Target, 2-amino-4-hydroxy-6-hydroxymethyldihydropteridine diphosphokinase from Alteromonadales: MASERQISIGIGSNINREENIRGAVLALSRYYQQLQVSPVYESEALGFTGPPFYNLVVSFRSSNTLLEIQQQCKDIEESFGRPAETEKYSSRTLDLDILLFGDLVQESARNGEPDLPRSEILTSAFVLKPLADLHPLHKHPIEQQTFQELWKRFLHSDAGQQQPLTVVSFRW

Starting minibinder: MSLEEEIKRAAKLIPNVLIQHIKFFLEENPDADEDEKFELVIDIYESAYEYFKLAVKEILERHEQ

Predicted structure:
Amino acid sequence: MASERQISIGIGSNINREENIRGAVLALSRYYQQLQVSPVYESEALGFTGPPFYNLVVSFRSSNTLLEIQQQCKDIEESFGRPAETEKYSSRTLDLDILLFGDLVQESARNGEPDLPRSEILTSAFVLKPLADLHPLHKHPIEQQTFQELWKRFLHSDAGQQQPLTVVSFRW
Amino acid sequence: MSLEEEIKRAAKLIPNVLIQHIKFFLEENPDADEDEKFELVIDIYESAYEYFKLAVKEILERHEQ
Repeated sequence: MASERQISIGIGSNINREENIRGAVLALSRYYQQLQVSPVYESEALGFTGPPFYNLVVSFRSSNTLLEIQQQCKDIEESFGRPAETEKYSSRTLDLDILLFGDLVQESARNGEPDLPRSEILTSAFVLKPLADLHPLHKHPIEQQTFQELWKRFLHSDAGQQQPLTVVSFRW
Repeated sequence: MSLEEEIKRAAKLIPNVLIQHIKFFLEENPDADEDEKFELVIDIYESAYEYFKLAVKEILERHEQ
């Protein structure tokens, strides 16, 4: 069997967010099986004016390459519409971001691959909390601390105090 | 992919969403009594059923094109 890695994808939406999150998770399930799905969180739009976001993390195992997973995430984002004229300023119909590709540490990739682990894991509550929910004992590849430990420290930091999250009673 | 295969994949998603949803909901409601827990679990199952219906409708629409 090809070597498999655990992949974690951050999902976010602030436009038709319930419908778009349901659709995104279903779309991922067409490519990957046995998805682990975190709770959904609501947060305010960070750094701009806009409707609040729903955010979650989905994890799965795959032998696909990083480029293949990246392309599939892009294809899913595009399938949920990027109308050229509507909601083009601060709105996000659907964002799928690769957070982790196993323990891969990668910066300044020349082939257009993302930097990994994604820096927002350490700076954004809406990434760290759902990731820690799924993988509390998994260690961040660079920090070498568990996501549970990272969340506890983040929660008590100035940055964490500035980023309130609300768990959503999300209907699937 | 065939219609049957797409429906099977959608059906396999439901237990994953259901199990994770139940786990997190009970953890977020530790003081719920037995009646409240029952209502939570039933509501989660109903939500999962609606999600499966959405998935099947979407799959059928794609296969008609």

All structures and outcomes described here were computed from predicted models of the binding interface, and none was measured.

## Variant 1: V17L, H21Q

In the binder's first helix, V17 lay against target V37 and W172, while H21 only grazed target F170 and W172. With V17L and H21Q, predicted affinity increased, and this variant became the parent for further substitutions.

L17 kept both partners, Q21 settled against W172, and binder Q20 gained hydrogen bonds to the target backbone at L35 and V37. The helix may have fitted this nonpolar patch more closely, though neither substitution was tested alone.

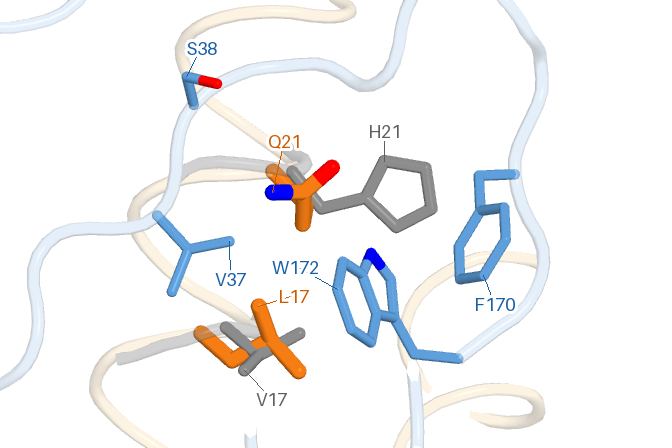
V17L and H21Q, with old side chains gray, new ones orange, and target V37, S38, F170 and W172 blue. Only one of the repeated predictions is pictured each time, with dashes for its possible hydrogen bonds; only those that persist from model to model count as bonds in the text.

## Variant 2: Q21L, F24S

Q21L replaced the glutamine on target W172, and F24S removed a ring that touched target S38, P39, D133 and L134. Predicted affinity decreased sharply. The binder could not be placed reliably, so the loss of the ring's broad nonpolar surface is only a possible cause.

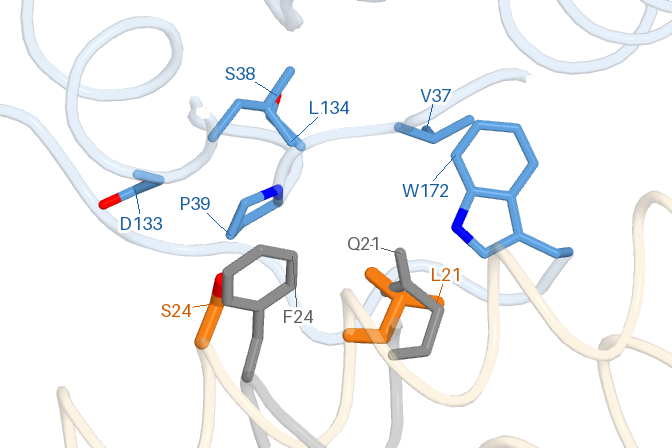
Q21L and F24S beside target V37, S38, P39, D133, L134 and W172.

## Variant 3: L13G, Q20N

Binder L13 rested on target V25, S29 and L35, and binder Q20 hydrogen-bonded to the backbone of target L35 and V37. Shortening both, through L13G and Q20N, greatly decreased predicted affinity.

No dependable bound structure emerged. Glycine offers no side chain for packing and destabilizes helices, while asparagine may have been too short to reach the backbone.

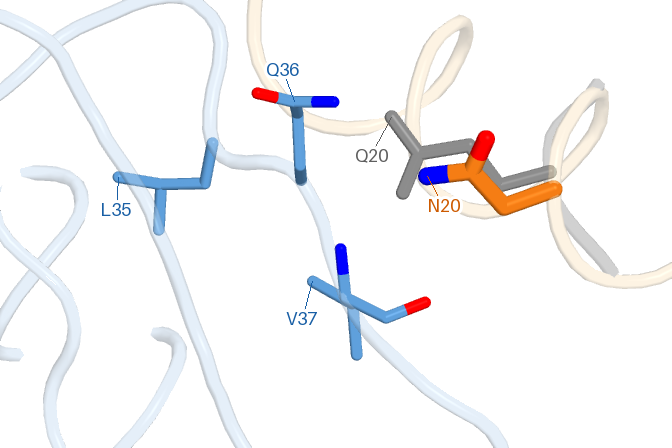
Q20N overlaid on the parent's pose, with target L35, Q36 and V37.

## Variant 4: R9K, L13K, F24L, Y51F

R9K and Y51F replaced side chains that hydrogen-bonded to the target backbone at R30 and R22, respectively. L13K and F24L altered the contacts around target V25 and P39. A large decrease in predicted affinity followed, and the binding mode was uncertain. Lysine's charge plausibly suited the nonpolar V25 patch poorly, but its effect could not be separated from the others.

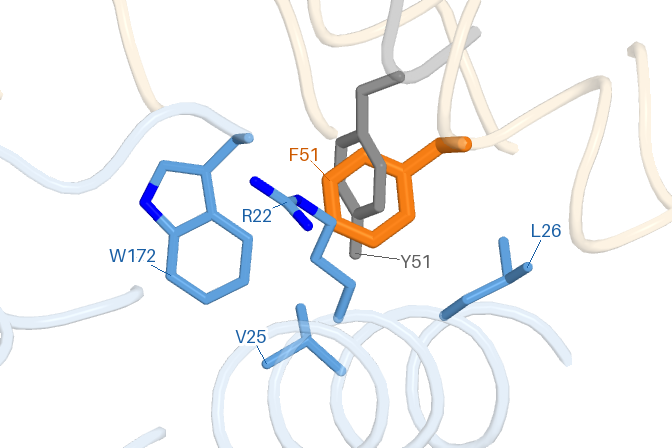
Y51F with target R22, V25, L26 and W172.

## Variant 5: E6F, S47A

E6F removed a salt bridge to target R30, and S47A removed a hydroxyl bonded to the backbone of target W172. Predicted affinity decreased steeply, and the model found no convincing placement for the binder. Giving up both polar interactions at once may have been too costly.

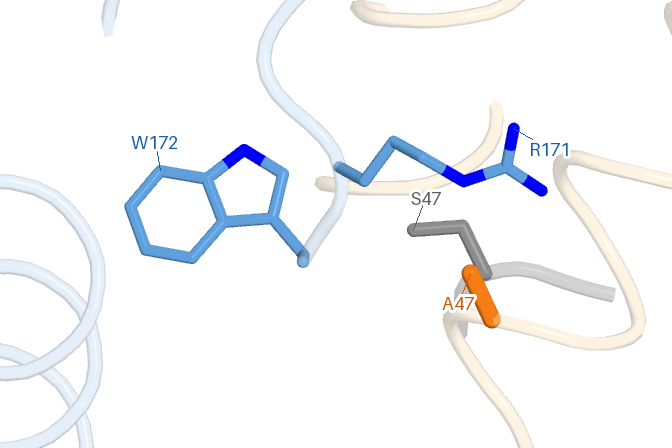
S47A next to target R171 and W172.

## Variant 6: N16V, F24N

N16V changed a residue that brushed target Q34 and L35, and F24N replaced the ring on the target's P39 patch. Together they decreased predicted affinity.

V16 reached target V37, but N24 left the patch and made only glancing contact with target V167 and V168. Binder Q20 also lost its bond to target L35. A small polar amide was probably a poor partner for proline's nonpolar ring.

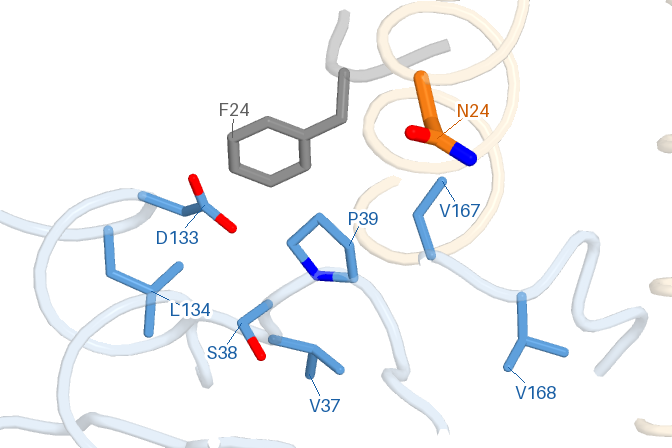
F24N among target V37, S38, P39, D133, L134, V167 and V168.

## Variant 7: E6W, D43Q, Y51W, L54D

E6W and D43Q replaced acids paired with target R30 and R171, respectively. Y51W and L54D changed residues lying against target R22, whose backbone the tyrosine also bonded. Predicted affinity decreased markedly.

W6 touched R30 and hydrogen-bonded to target S29, and W51 kept the tyrosine's packing without its hydrogen bond. Q43 and D54 had no lasting contact. The lost salt bridges and leucine contact likely outweighed the gains.

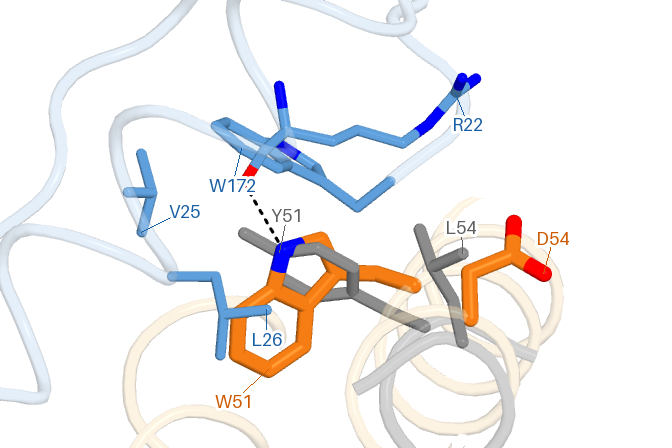
Y51W and L54D with target R22, V25, L26 and W172.

## Variant 8: F24Y, E46Y, E58D, R62K

F24Y added a hydroxyl to the ring on the target's P39 patch, and E46Y changed a residue with no steady partner. E58D shortened an acid that skimmed target L26, while R62K swapped the positive side chain beside target R30. The result was a decrease in predicted affinity.

D58 formed a salt bridge with R30, but K62 still put like charges together, and Y46 stayed unengaged. Y24 kept only P39, perhaps because its hydroxyl fitted poorly near target D133 and L134.

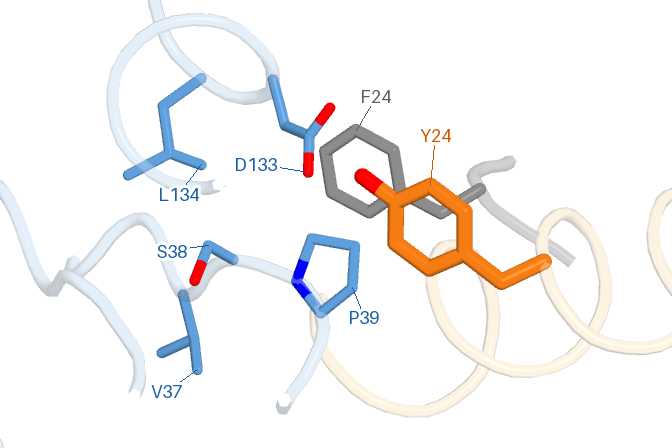
F24Y beside target V37, S38, P39, D133 and L134.

## Variant 9: E28K

Binder E28 made faint contact with target V167. When E28K reversed its charge, predicted affinity decreased. The lysine lay against V167 but also came close to target K129, making repulsion a likely reason. Binder Q21 also lost contact with target W172.

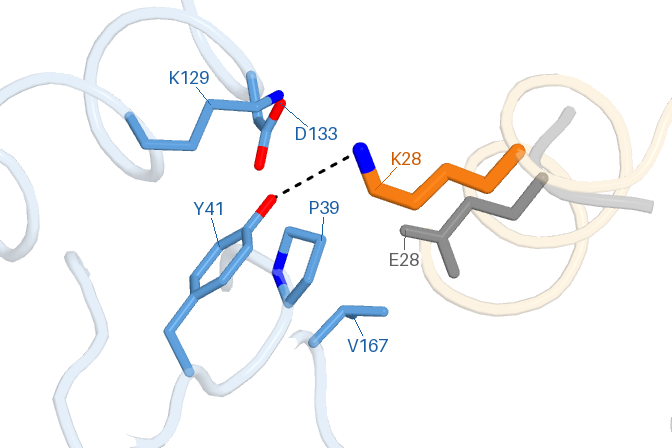
E28K with target P39, Y41, K129, D133 and V167.

## Variant 10: R9S, L13I

R9S shortened the side chain bonded to the backbone of target R30, and L13I reshaped the one on target V25, S29 and L35. Predicted affinity decreased greatly, with no trustworthy model of the complex. Serine probably could not span arginine's distance, and isoleucine's branch near the backbone may have spoiled the fit.

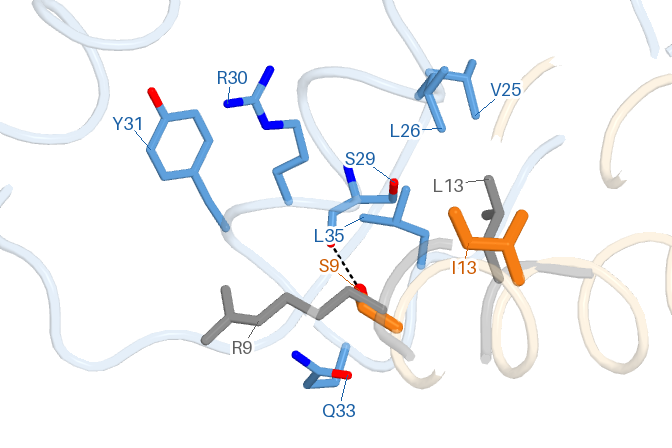
R9S and L13I with target V25, L26, S29, R30, Y31, Q33 and L35.

## Variant 11: K12N, K23E, F24I, Y51F

K12N replaced a lysine that grazed target Q33, and K23E one with no stable contact. F24I changed the ring on the target's P39 patch, and Y51F removed the hydroxyl bonded to target R22. The combination strongly decreased predicted affinity.

N12 and E23 did not engage the target, I24 held only P39, and F51 touched target R22 and W172 but no longer L26. Binder E6 lost its salt bridge to target R30, and binder Q20 its bond to target L35. Such scattered losses suggest a shifted binder without identifying the substitution responsible.

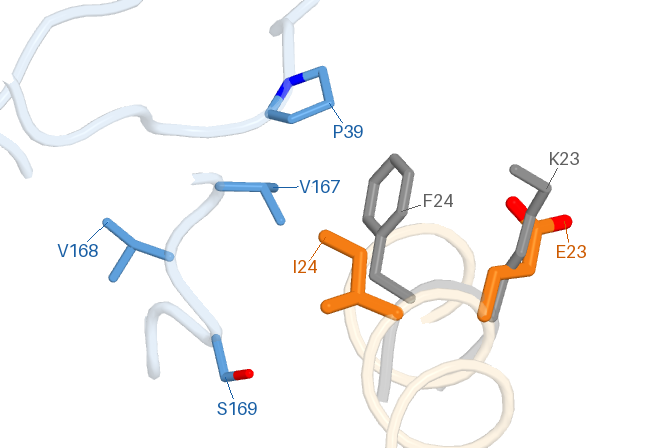
F24I and K23E near target P39, V167, V168 and S169, with the parent overlaid on the new pose.

## Variant 12: F25D, S47A

F25D put an acid in place of a ring that had no consistent target contact, and S47A again removed the hydrogen bond to target W172. Predicted affinity increased, making this the new parent.

D25 formed a salt bridge with target R171, while binder A47 and I44 both leaned on the same arginine. This probably suited both its charged tip and its nonpolar stem. The tolerance of S47A here also points toward E6F as the problem in variant 5.

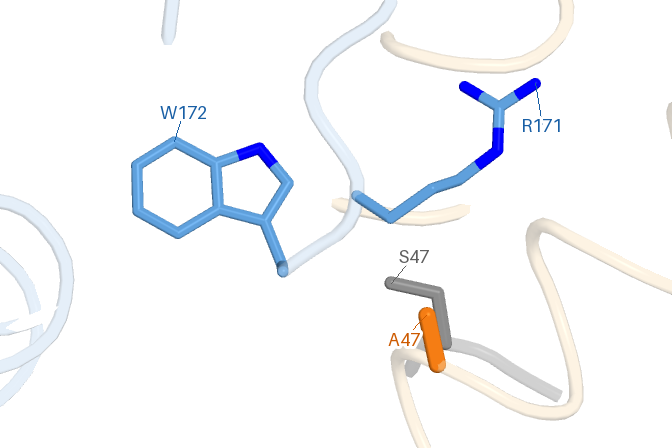
S47A with target R171 and W172.

## Variant 13: F24R, E28N

In this parent, binder F24 still covered target S38, P39, D133 and L134, and binder E28 rested on target V167. F24R and E28N brought a decrease in predicted affinity.

R24 kept S38 and P39 and bonded to the backbone of target V37, but left D133 and L134. N28 lost V167. The new hydrogen bonding apparently did not repay the lost packing.

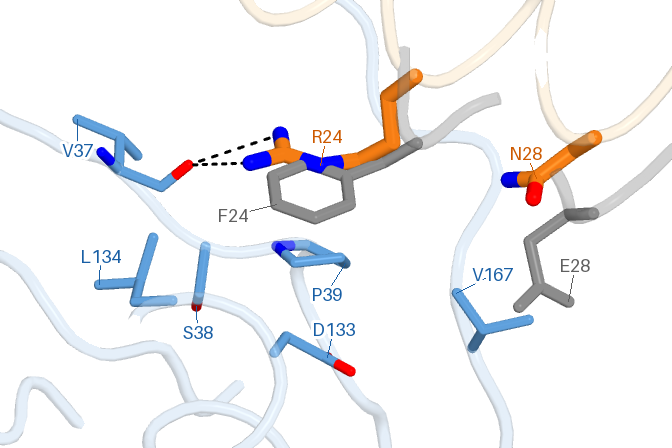
F24R and E28N with target V37, S38, P39, D133, L134 and V167.

## Variant 14: L13R, A48L, Y51F, R62L

L13R placed a charge at the contact with target V25 and L35, and A48L enlarged a residue just touching target W172. Y51F removed hydrogen bonds to the backbone of target R22 and L26, and R62L removed a positive charge near target R30. Predicted affinity decreased sharply, and the binder's position was unresolved. A charge on the nonpolar patch or crowding at W172 could each explain this.

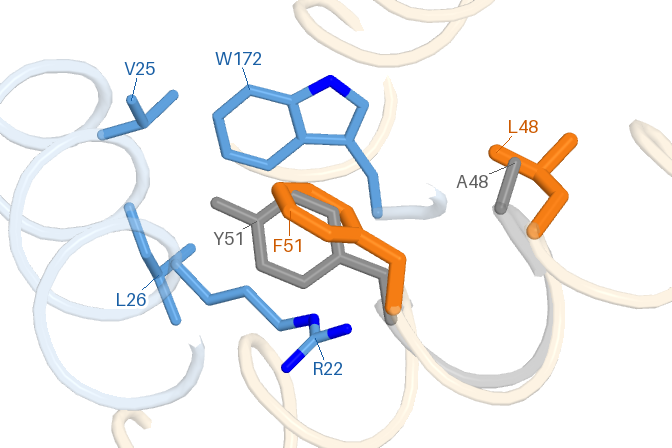
Y51F and A48L superimposed on the parent's pose, with target R22, V25, L26 and W172.

## Variant 15: I44D, R62W

Binder I44 lay against target R171, and binder R62 sat near the like charge of target R30. With I44D and R62W, there was a large decrease in predicted affinity.

D44 formed a salt bridge with R171 and W62 rested on R30, so the new contacts alone do not explain the result. Binder L13, Q20 and F24 each lost some packing, and an acid at position 44 may have disturbed a nonpolar environment.

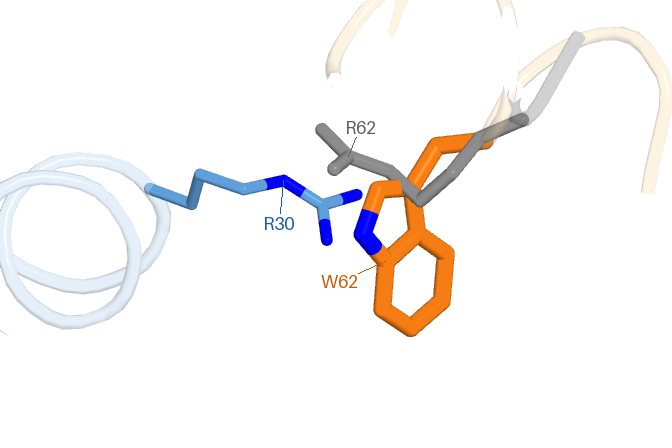
R62W beside target R30.

## Variant 16: P15N, F24I, I42M, Y51F

P15N and I42M changed residues with no regular target contact. F24I replaced the ring on the target's P39 patch, and Y51F removed the hydroxyl bonded to target R22 and L26. Predicted affinity increased, and all four substitutions were carried forward.

N15 and M42 stayed off the interface, I24 touched P39, and F51 lay against target R22, L26 and W172. Binder R9 and Q21 gained hydrogen bonds to the target backbone at S29 and V168, respectively. Removing a proline may have let the first helix sit better. Since F24I and Y51F also appeared in variant 11, the difference presumably lay in the accompanying substitutions or the newer parent.

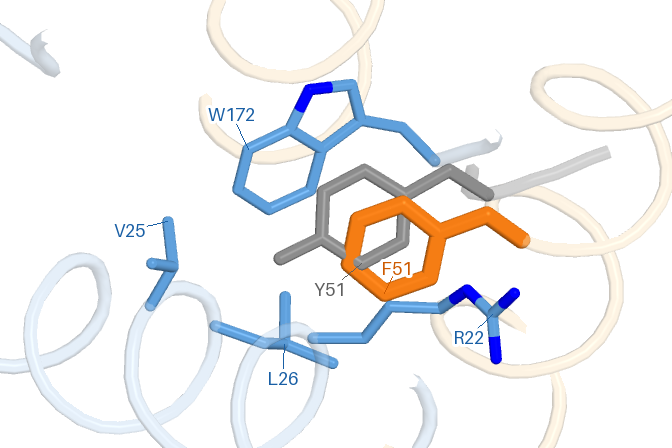
Y51F against target R22, V25, L26 and W172.

## Variant 17: L18R

L18R replaced a first-helix leucine that had no persistent contact with the target. It increased predicted affinity and was kept. R18 made no steady contact either, so the interface offers no direct explanation.

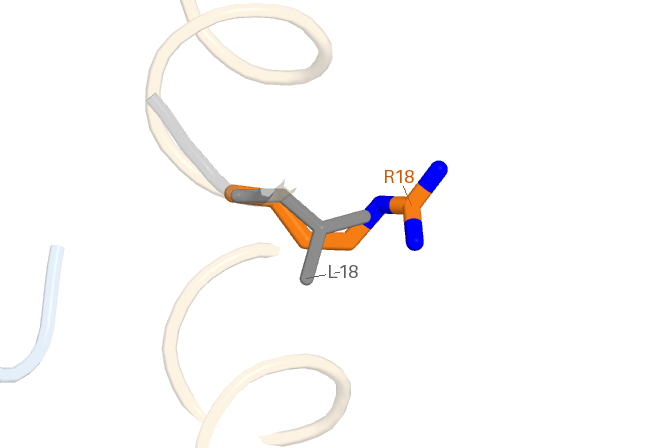
L18R, with no target residue near enough to be drawn.

## The final design

Variant 17 was the best overall, with a large increase in predicted affinity over the start. It carried P15N, V17L, L18R, H21Q, F24I, F25D, I42M, S47A and Y51F, and its interface was modelled with confidence.

Final sequence: MSLEEEIKRAAKLINNLRIQQIKIDLEENPDADEDEKFELVMDIYEAAYEFFKLAVKEILERHEQ

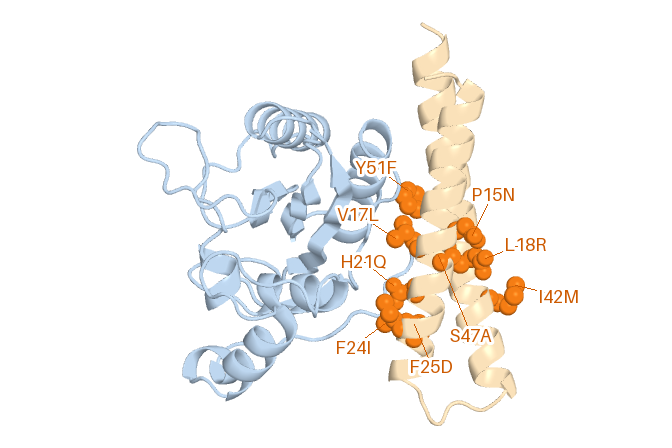
The final complex, with the target pale blue, the binder pale orange and side chains that differ from the start as orange spheres.

## What the predictions favored

The predictions favored a nonpolar center, with binder L13 on target V25 and L26, binder L17 on target V37 and W172, and an aromatic ring at binder position 51 on target R22, L26 and W172. Target P39 was best served by a hydrophobic residue at position 24, either phenylalanine or, in the final background, isoleucine.

Around this center, the long polar side chains of binder R9, Q20 and Q21 reached the target backbone. Target R171 was matched by an acid at binder position 25 and nonpolar residues at 44 and 47. Away from the interface, arginine was preferred to leucine at 18, and losing the proline at 15 may have helped.

The clearest thing to avoid was lysine at binder position 28, near target K129. Predicted affinity also decreased in every variant that replaced binder L13, shortened R9 or Q20, removed E6, put an acid at 44, or introduced a polar group at 24. Those substitutions always came with others, so their individual costs remain uncertain.